The target is primosomal replication protein N from Motilimonas: MTENCLLLTGELINAPKLSKSPAGVVHCKFKLKHESRQTEAKYTRQCFCIMPVVVTGDIASQITEQIDKGSNIKVSGFLTSHKTQSGHGELVLHAQYIEKLF

The starting design is a 67-residue minibinder: YDEEEYRRYIWFSGSATVKGKRGREGTIWMPTAVPKSASPEEIAEVARSFASRFLEALRRLVRRVNQ

Computed backbone of the complex, before any changes:
């Protein structure tokens, strides 16, 4: 079983940051705030999360220029943990699809 | 992320901006990668899969901006 897919909509809570790895790979990083109400066993559950997102590759600079804090987007991709400076894991959404509407 | 892992891939993407009849505009971005070690057959398979997914996303975007 190899399924790993998250689809999430939300709002950027910070300006996207462009960076380049030592290998020359470009990344765009931002955090996506999600709020919704979902049905769980006939009840409504208020949902809130802030998801770190990374976009890797040549398109990262285009995305950095075209979205900003407050942009509403849809993202899908896969989840994996990245180690923080403290050594603990942080879940990050690696984007495979990004959509913005006006 | 493992820096060596990044160096094992060729990173590429597709994107499109569509302007609808009513002045609505939407943009999609789809990053992807293929291993540098990929055979010609593997490269073709990745390209076909990507093209299919991109075309489907584009069709959905066109419909959405024209609503």
């Amino acid at each position: 079983m190899t399924e790993n897919c998250l689809l999430l909509t939300g709002e950027l809570i910070n300006a996207p940051k462009l960076s380049k790895s030592p290998a020359g790979v470009v990344h765009c990083k931002f955090k996506l705030k999600h709020e919704s109400r979902q049905t769980e066993a006939k009840y409504t559950r208020q949902c809130f999360c802030i998801m770190p997102v990374v976009v890797t590759g040549d398109i990262a600079s285009q995305i950095t220029e075209q979205i900003d804090k407050g942009s509403n987007i849809k993202v899908s991709g896969f989840l994996t943990s990245h180690k923080t400076q403290s050594g603990h894991g942080e879940l990050v959404l690696h984007a495979q699809y990004i959509e913005k509407l006006f | 992320y493992d820096e060596e892992e990044y160096r094992r891939y060729i990173w590429f993407s597709g994107s499109a901006t569509v302007k609808g009849k009513r002045g609505r505009e939407g943009t999609i971005w789809m990053p992807t990668a293929v291993p540098k070690s990929a055979s010609p057959e593997e490269i073709a398979e990745v390209a076909r899969s990507f093209a299919s997914r991109f075309l489907e996303a584009l069709r959905r975007l066109v419909r959405r901006v024209n609503q």

The site combines the target's last strand, around Gln96 to Leu101, with a helix bearing Ile59, Gln62, Ile63 and Gln66. The binder's second strand pairs with that target strand through backbone hydrogen bonds, and its first strand and two helices add contacts on either side. All structures and binding effects here are predictions from computer-modelled interfaces, not measurements.

## Step 1: Position 27

Here the mutation of threonine 27 to leucine is examined. In the binder's second strand, Thr27 shares a backbone hydrogen bond with the target's Lys100. Predicted binding is greatly diminished, so the starting design stays. The variant has no reliable placement on the target. Threonine branches at its beta carbon, which suits strands, and losing that shape may unsettle the pairing.

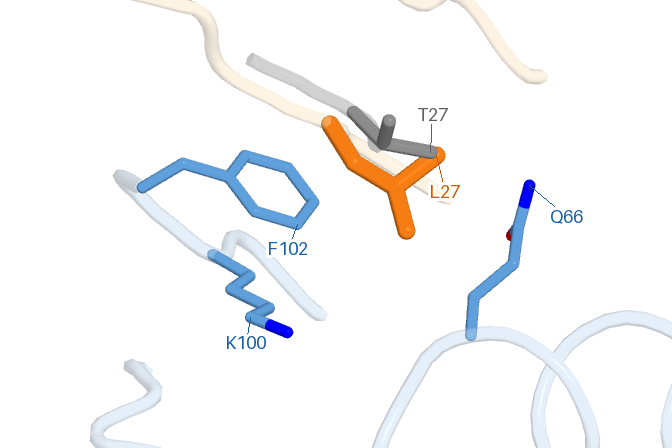
Threonine 27 to leucine near Gln66, Lys100 and Phe102, with the old side chain gray, the new one orange and target residues blue. Dashes in these pictures mark polar contacts in a single prediction; the discussion ignores those that don't recur across predictions.

## Step 2: Position 13

Serine 13 to arginine alters the binder's first strand, where Ser13 hydrogen-bonds to the target's Asp58 and touches Ile59. Predicted affinity is lower than for the best design so far, and the mutation is dropped. No convincing complex emerges. Arginine might seem a natural partner for Asp58, but it may be too long for this spot.

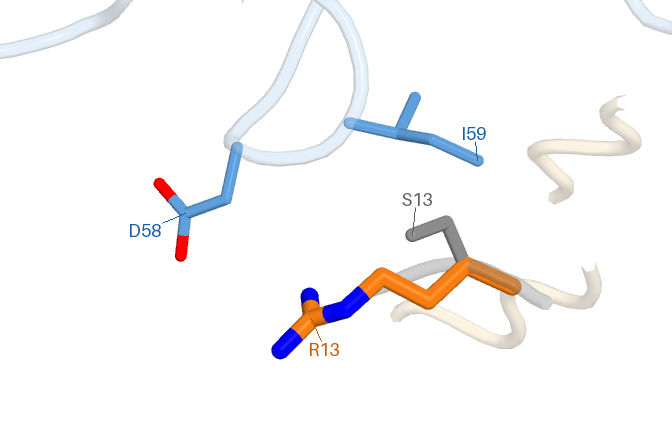
Serine 13 to arginine beside the target's Asp58 and Ile59.

## Step 3: Positions 28 and 29

This step pairs isoleucine 28 to leucine with tryptophan 29 to phenylalanine, both in the binder's second strand. Ile28 touches the target's Tyr97 and Glu99. Trp29 lies against Ile59, Ile63, Gln66, Ile67, Ile98 and Lys100, and its backbone bonds to Ile98. Modelled binding drops, and neither mutation is kept.

Leu28 loses Glu99, while Phe29 gains Gln62 but loses Ile67 and Lys100. The smaller ring may fill the space less well, although this step cannot separate the two mutations.

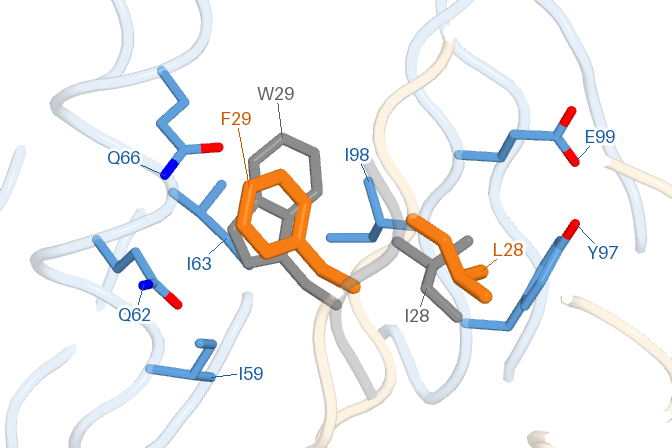
Isoleucine 28 to leucine and tryptophan 29 to phenylalanine among the target's Ile59, Gln66, Tyr97, Ile98 and Glu99.

## Step 4: Position 31

Proline 31 to valine changes the end of the binder's second strand, where Pro31 rests on the target's Ile59 and Gln96. This variant is predicted to bind more strongly and becomes the best design so far.

Val31 keeps both contacts and adds a backbone hydrogen bond with Gln96. Proline has no amide hydrogen to donate, so valine probably helps by extending the strand pairing. Elsewhere, the binder's Ser15 gains a hydrogen bond to the target's Gln62, and its Tyr1 reaches Thr56.

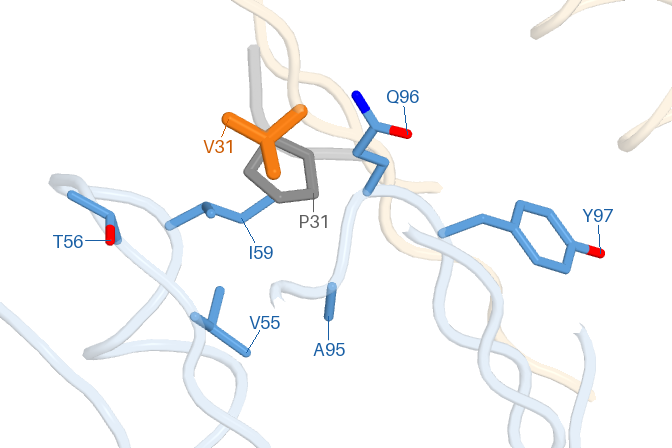
Proline 31 to valine near the target's Ile59, Ala95, Gln96 and Tyr97.

## Step 5: Position 29

Next comes tryptophan 29 to arginine, at the binder residue that bridges the target's helix and last strand. Computed binding is sharply diminished, and Trp29 stays. The variant finds no dependable binding position. A charged, flexible side chain is probably a poor substitute for a broad ring among the target's isoleucines.

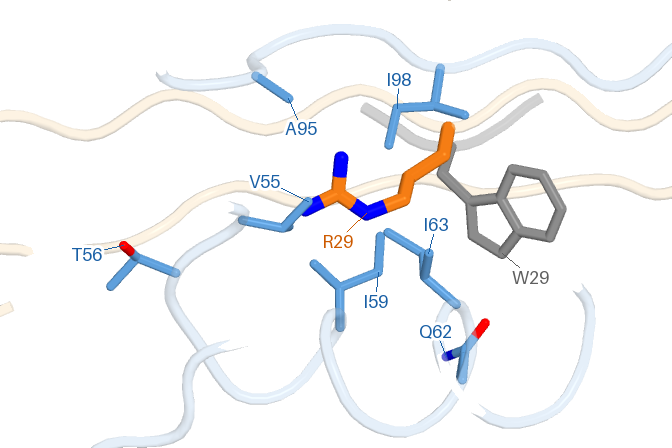
Tryptophan 29 to arginine, laid onto the earlier design's pose, near the target's Ile59, Ile63 and Ile98.

## Step 6: Position 64

Arginine 64 to histidine affects the binder's second helix. Arg64 forms a salt bridge with the target's Glu99 and touches Leu101, though it also sits near the like-charged Lys74. Expected affinity is lower than for the best design so far, so arginine stays. His64 retains only Leu101. Shorter and mostly neutral, it gives up a salt bridge that apparently outweighs any repulsion from Lys74.

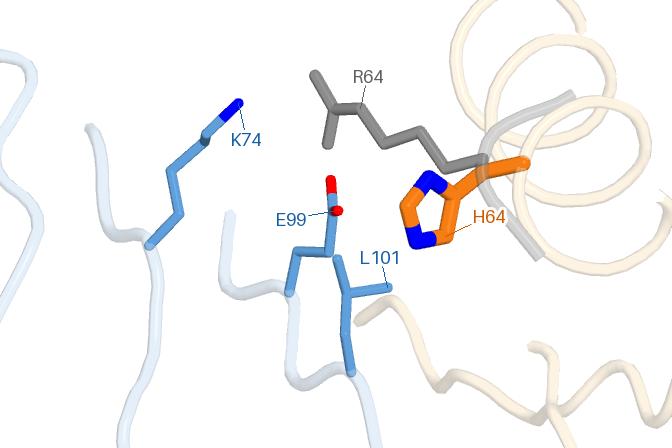
Arginine 64 to histidine beside the target's Lys74, Glu99 and Leu101.

## Step 7: Position 60

Arginine 60 to glutamine lies in the same binder helix, where Arg60 only grazes the target's Tyr97. Predicted binding stays level, and the mutation is not adopted. Gln60 makes no lasting contact with the target, suggesting that this position contributes little.

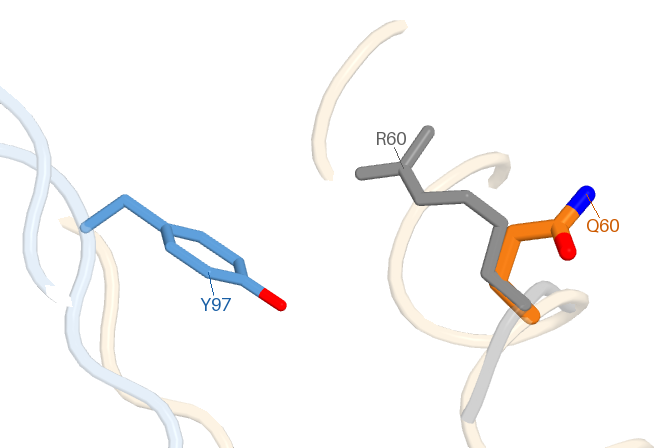
Arginine 60 to glutamine near the target's Tyr97.

## Step 8: Position 15

Serine 15 to leucine replaces a residue in the binder's first strand that hydrogen-bonds to the target's Gln62. The variant is predicted to bind much less strongly than the best design so far and is set aside.

Leu15 presses against Gln62 and Gln66 but cannot make the side-chain hydrogen bond. The binder's Tyr1 and Trp11 also lose the target's Thr56, and its Ile28 loses Tyr97. The added bulk seems to shift the binder, so gaining a contact locally need not help.

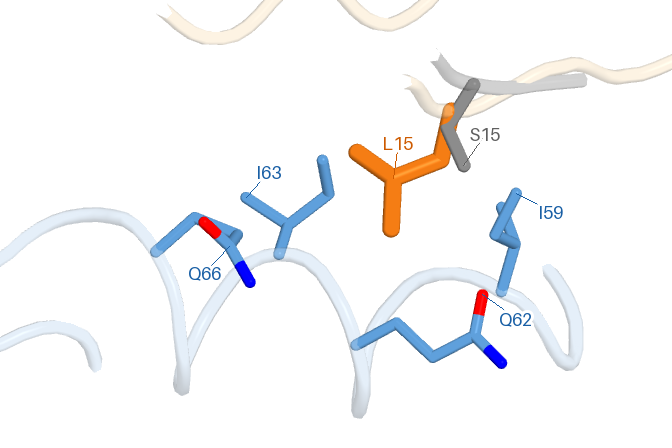
Serine 15 to leucine beside the target's Ile59, Gln62, Ile63 and Gln66.

## Step 9: Position 29

Here tryptophan 29 to histidine is examined, at the binder's contact with the target's isoleucine cluster. Modelled binding is strongly diminished, and the mutation is discarded. His29 keeps the backbone bond to Ile98 and hydrogen-bonds to Gln66, but no longer packs against Ile67, Ile98 or Lys100. The new polar bond evidently does not repay the lost nonpolar surface.

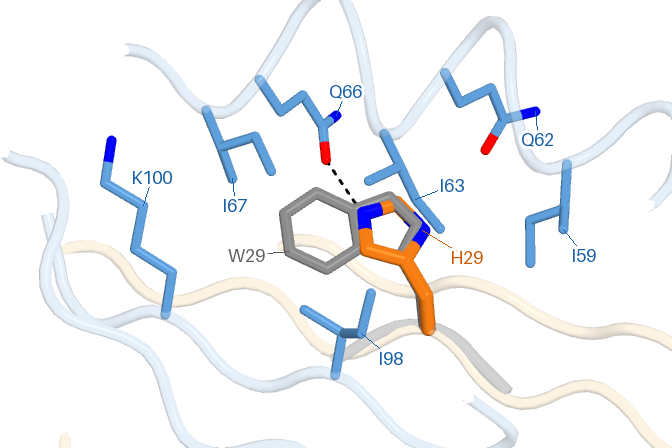
Tryptophan 29 to histidine among the target's Ile59, Ile63, Gln66, Ile67, Ile98 and Lys100.

## Step 10: Positions 3 and 29

Glutamate 3 to isoleucine comes with tryptophan 29 to tyrosine. In the binder's first helix, Glu3 now hydrogen-bonds to the target's Ser21 and touches Ala23, while Trp29 spans the target's helix and strand. Predicted affinity is far lower, and neither mutation carries forward.

Ile3 touches Ala23 and Val25 but loses Ser21. Tyr29, like phenylalanine, misses Ile67 and Lys100. The earlier steps make position 29 the likelier cause, but the effects are not separated.

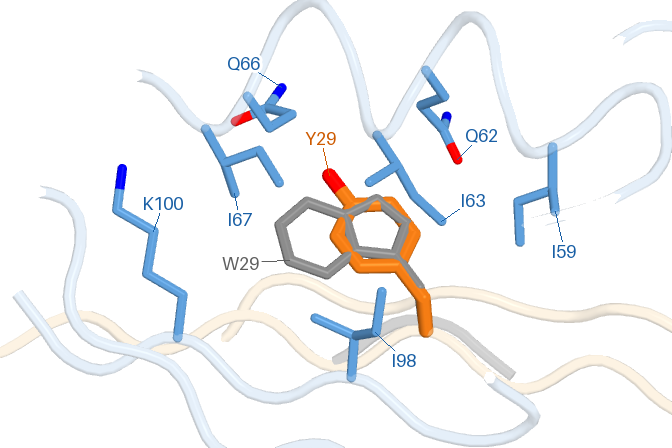
Tryptophan 29 to tyrosine among the target's Ile59, Ile63, Gln66, Ile67, Ile98 and Lys100.

## Step 11: Position 27

Threonine 27 to aspartate returns to the binder residue whose backbone pairs with the target's Lys100. Computed binding drops, so threonine stays. Asp27 keeps that bond and forms no salt bridge with the lysine, so the contacts do not explain the loss. Like leucine, aspartate lacks beta branching and may support this strand less well.

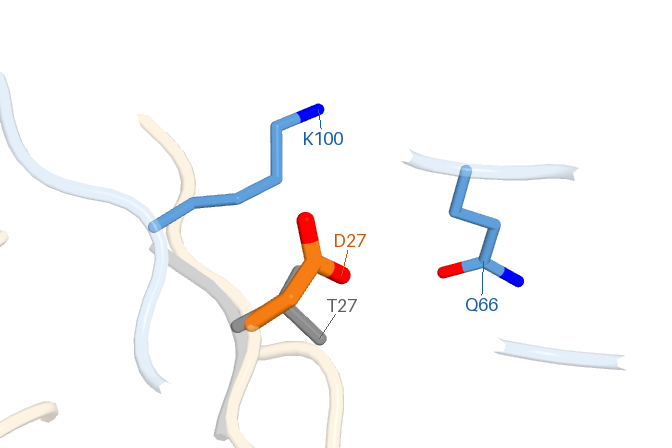
Threonine 27 to aspartate near the target's Gln66 and Lys100.

## Step 12: Positions 6 and 29

Tyrosine 6 to asparagine accompanies tryptophan 29 to aspartate. Tyr6, in the binder's first helix, covers the target's Val25, Thr56 and Gly57, and Trp29 covers the isoleucine cluster. The variant is predicted to bind far less strongly, and both mutations are dropped. No trustworthy pose is found. Either loss of a ring could contribute, and burying a negative charge among isoleucines is likely to be costly.

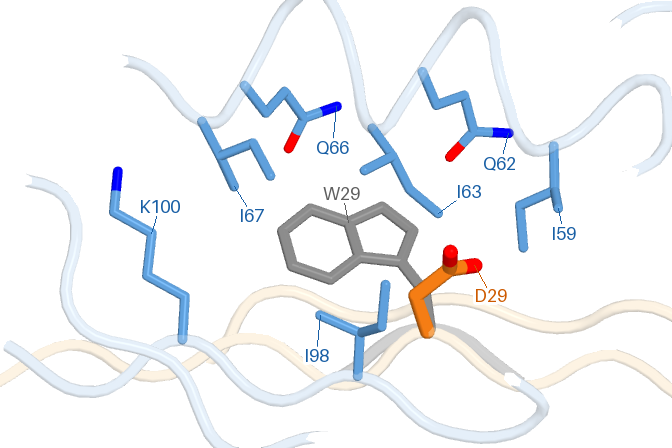
Tryptophan 29 to aspartate, laid onto the earlier design's pose, near the target's Ile59, Ile63, Ile67 and Ile98.

## Step 13: Positions 13 and 38

Here serine 13 to aspartate is examined together with alanine 38 to serine. The binder's Ser13 now touches only the target's Ile59, and Ala38 sits in a loop with no persistent target contact. Predicted binding is enhanced, and both mutations join the best design so far.

Asp13 still touches Ile59, and Ser38 remains off the interface. The contacts do not explain the gain, and neither mutation can be credited alone. Position 13 does seem to accept a short side chain more readily than arginine.

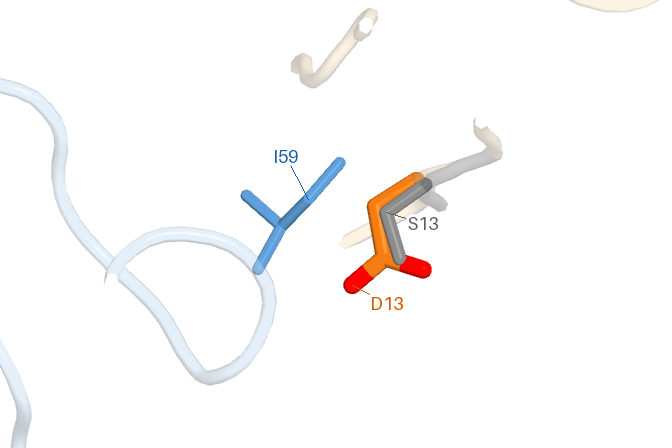
Serine 13 to aspartate beside the target's Ile59.

## Step 14: Position 28

Isoleucine 28 to leucine now appears alone, at the binder residue touching the target's Tyr97 and Glu99. Expected affinity is similar to that of the best design so far, which keeps Ile28. Leu28 merely brushes Ile98, while the binder's Leu61 picks up Glu99, perhaps compensating. This points to Phe29 as the likely problem in step 3, although the surrounding design has since changed.

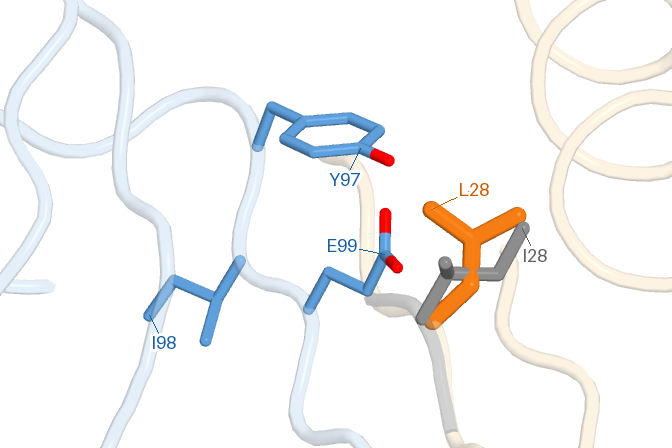
Isoleucine 28 to leucine near the target's Tyr97, Ile98 and Glu99.

## Step 15: Position 29

Tryptophan 29 to histidine recurs in the updated binder, where Trp29 holds its earlier contacts with the target's helix and strand. Modelled binding drops steeply, and tryptophan stays. His29 again bonds to Gln66 but loses its packing against Ile67, Ile98 and Lys100. The binder's Tyr1 also loses the target's His27 and Thr56, and its Val31 loses Ile59, suggesting that the large ring helps seat other parts of the binder.

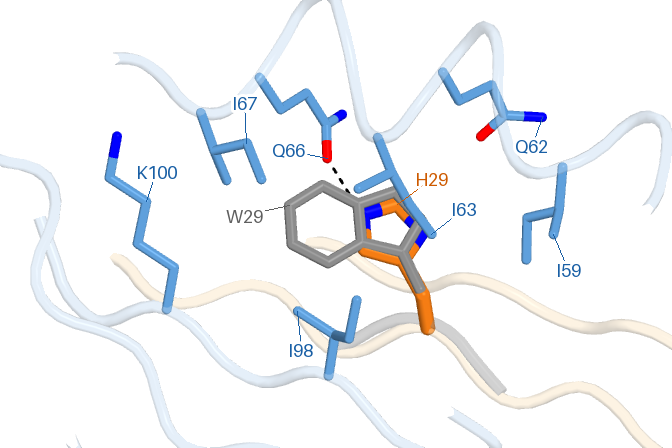
Tryptophan 29 to histidine in the updated design, among the target's Ile59, Ile63, Gln66, Ile67, Ile98 and Lys100.

## Step 16: Position 3

Glutamate 3 to phenylalanine alters the binder's first helix, where Glu3 hydrogen-bonds to the target's Ser21 and touches Ala23. The variant is predicted to bind more strongly and becomes the best design so far. Phe3 contacts only Ala23. A nonpolar ring may suit that small nonpolar residue better than a charge does, though the contacts alone do not account for the gain.

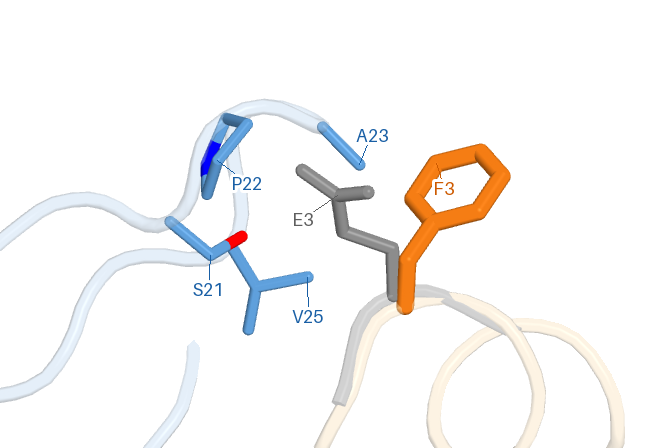
Glutamate 3 to phenylalanine near the target's Ser21, Pro22, Ala23 and Val25.

## Step 17: Position 30

Here methionine 30 to threonine is examined. Met30, in the binder's second strand, rests on the target's Tyr97. Computed binding is severely diminished, so methionine stays. The variant has no credible docked arrangement. Although threonine suits strands, it is probably too short and polar to replace methionine against the aromatic ring.

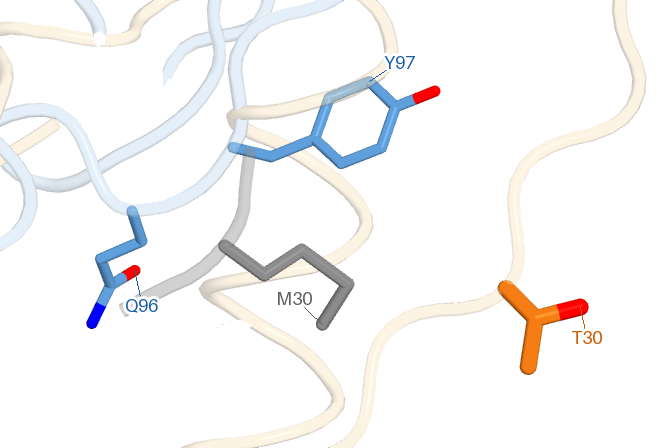
Methionine 30 to threonine, laid onto the earlier design's pose, near the target's Gln96 and Tyr97.

The best design overall, from step 16, carries Phe3, Asp13, Val31 and Ser38. It is predicted to bind far better than the starting design, with a confidently modelled interface.

Its sequence is: YDFEEYRRYIWFDGSATVKGKRGREGTIWMVTAVPKSSSPEEIAEVARSFASRFLEALRRLVRRVNQ

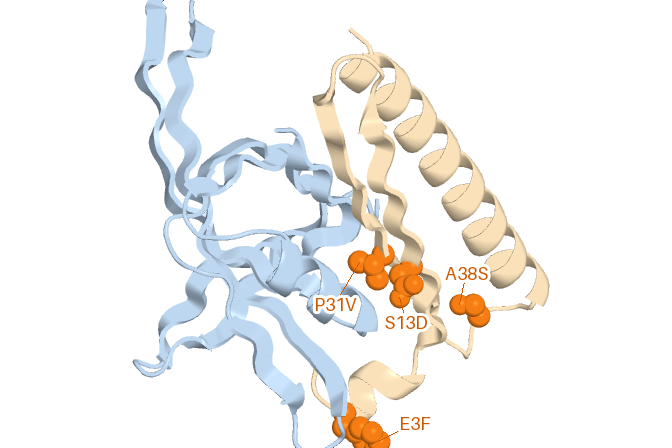
The final complex, with the target pale blue, the binder pale orange and side chains that differ from the start as orange spheres.

For this target, the predictions favor a binder strand whose positions 25, 27, 29 and 31 pair backbone to backbone with the target's Phe102, Lys100, Ile98 and Gln96. Along it, they favor beta-branched threonine at 27, tryptophan at 29 to cover the target's isoleucines, long nonpolar methionine at 30 against Tyr97, and valine at 31 with its backbone free to hydrogen-bond.

Around that strand, they favor a small hydrogen-bonding residue at binder position 15 facing the target's Gln62, arginine at 64 to reach Glu99, and phenylalanine at 3 against Ala23. Aspartate at 13 is supported only together with serine at 38. Position 28 tolerates leucine, and position 60 tolerates glutamine. The predictions argue against smaller rings or charges at 29, leucine or aspartate at 27, threonine at 30, proline at 31, and bulky side chains at 13 or 15.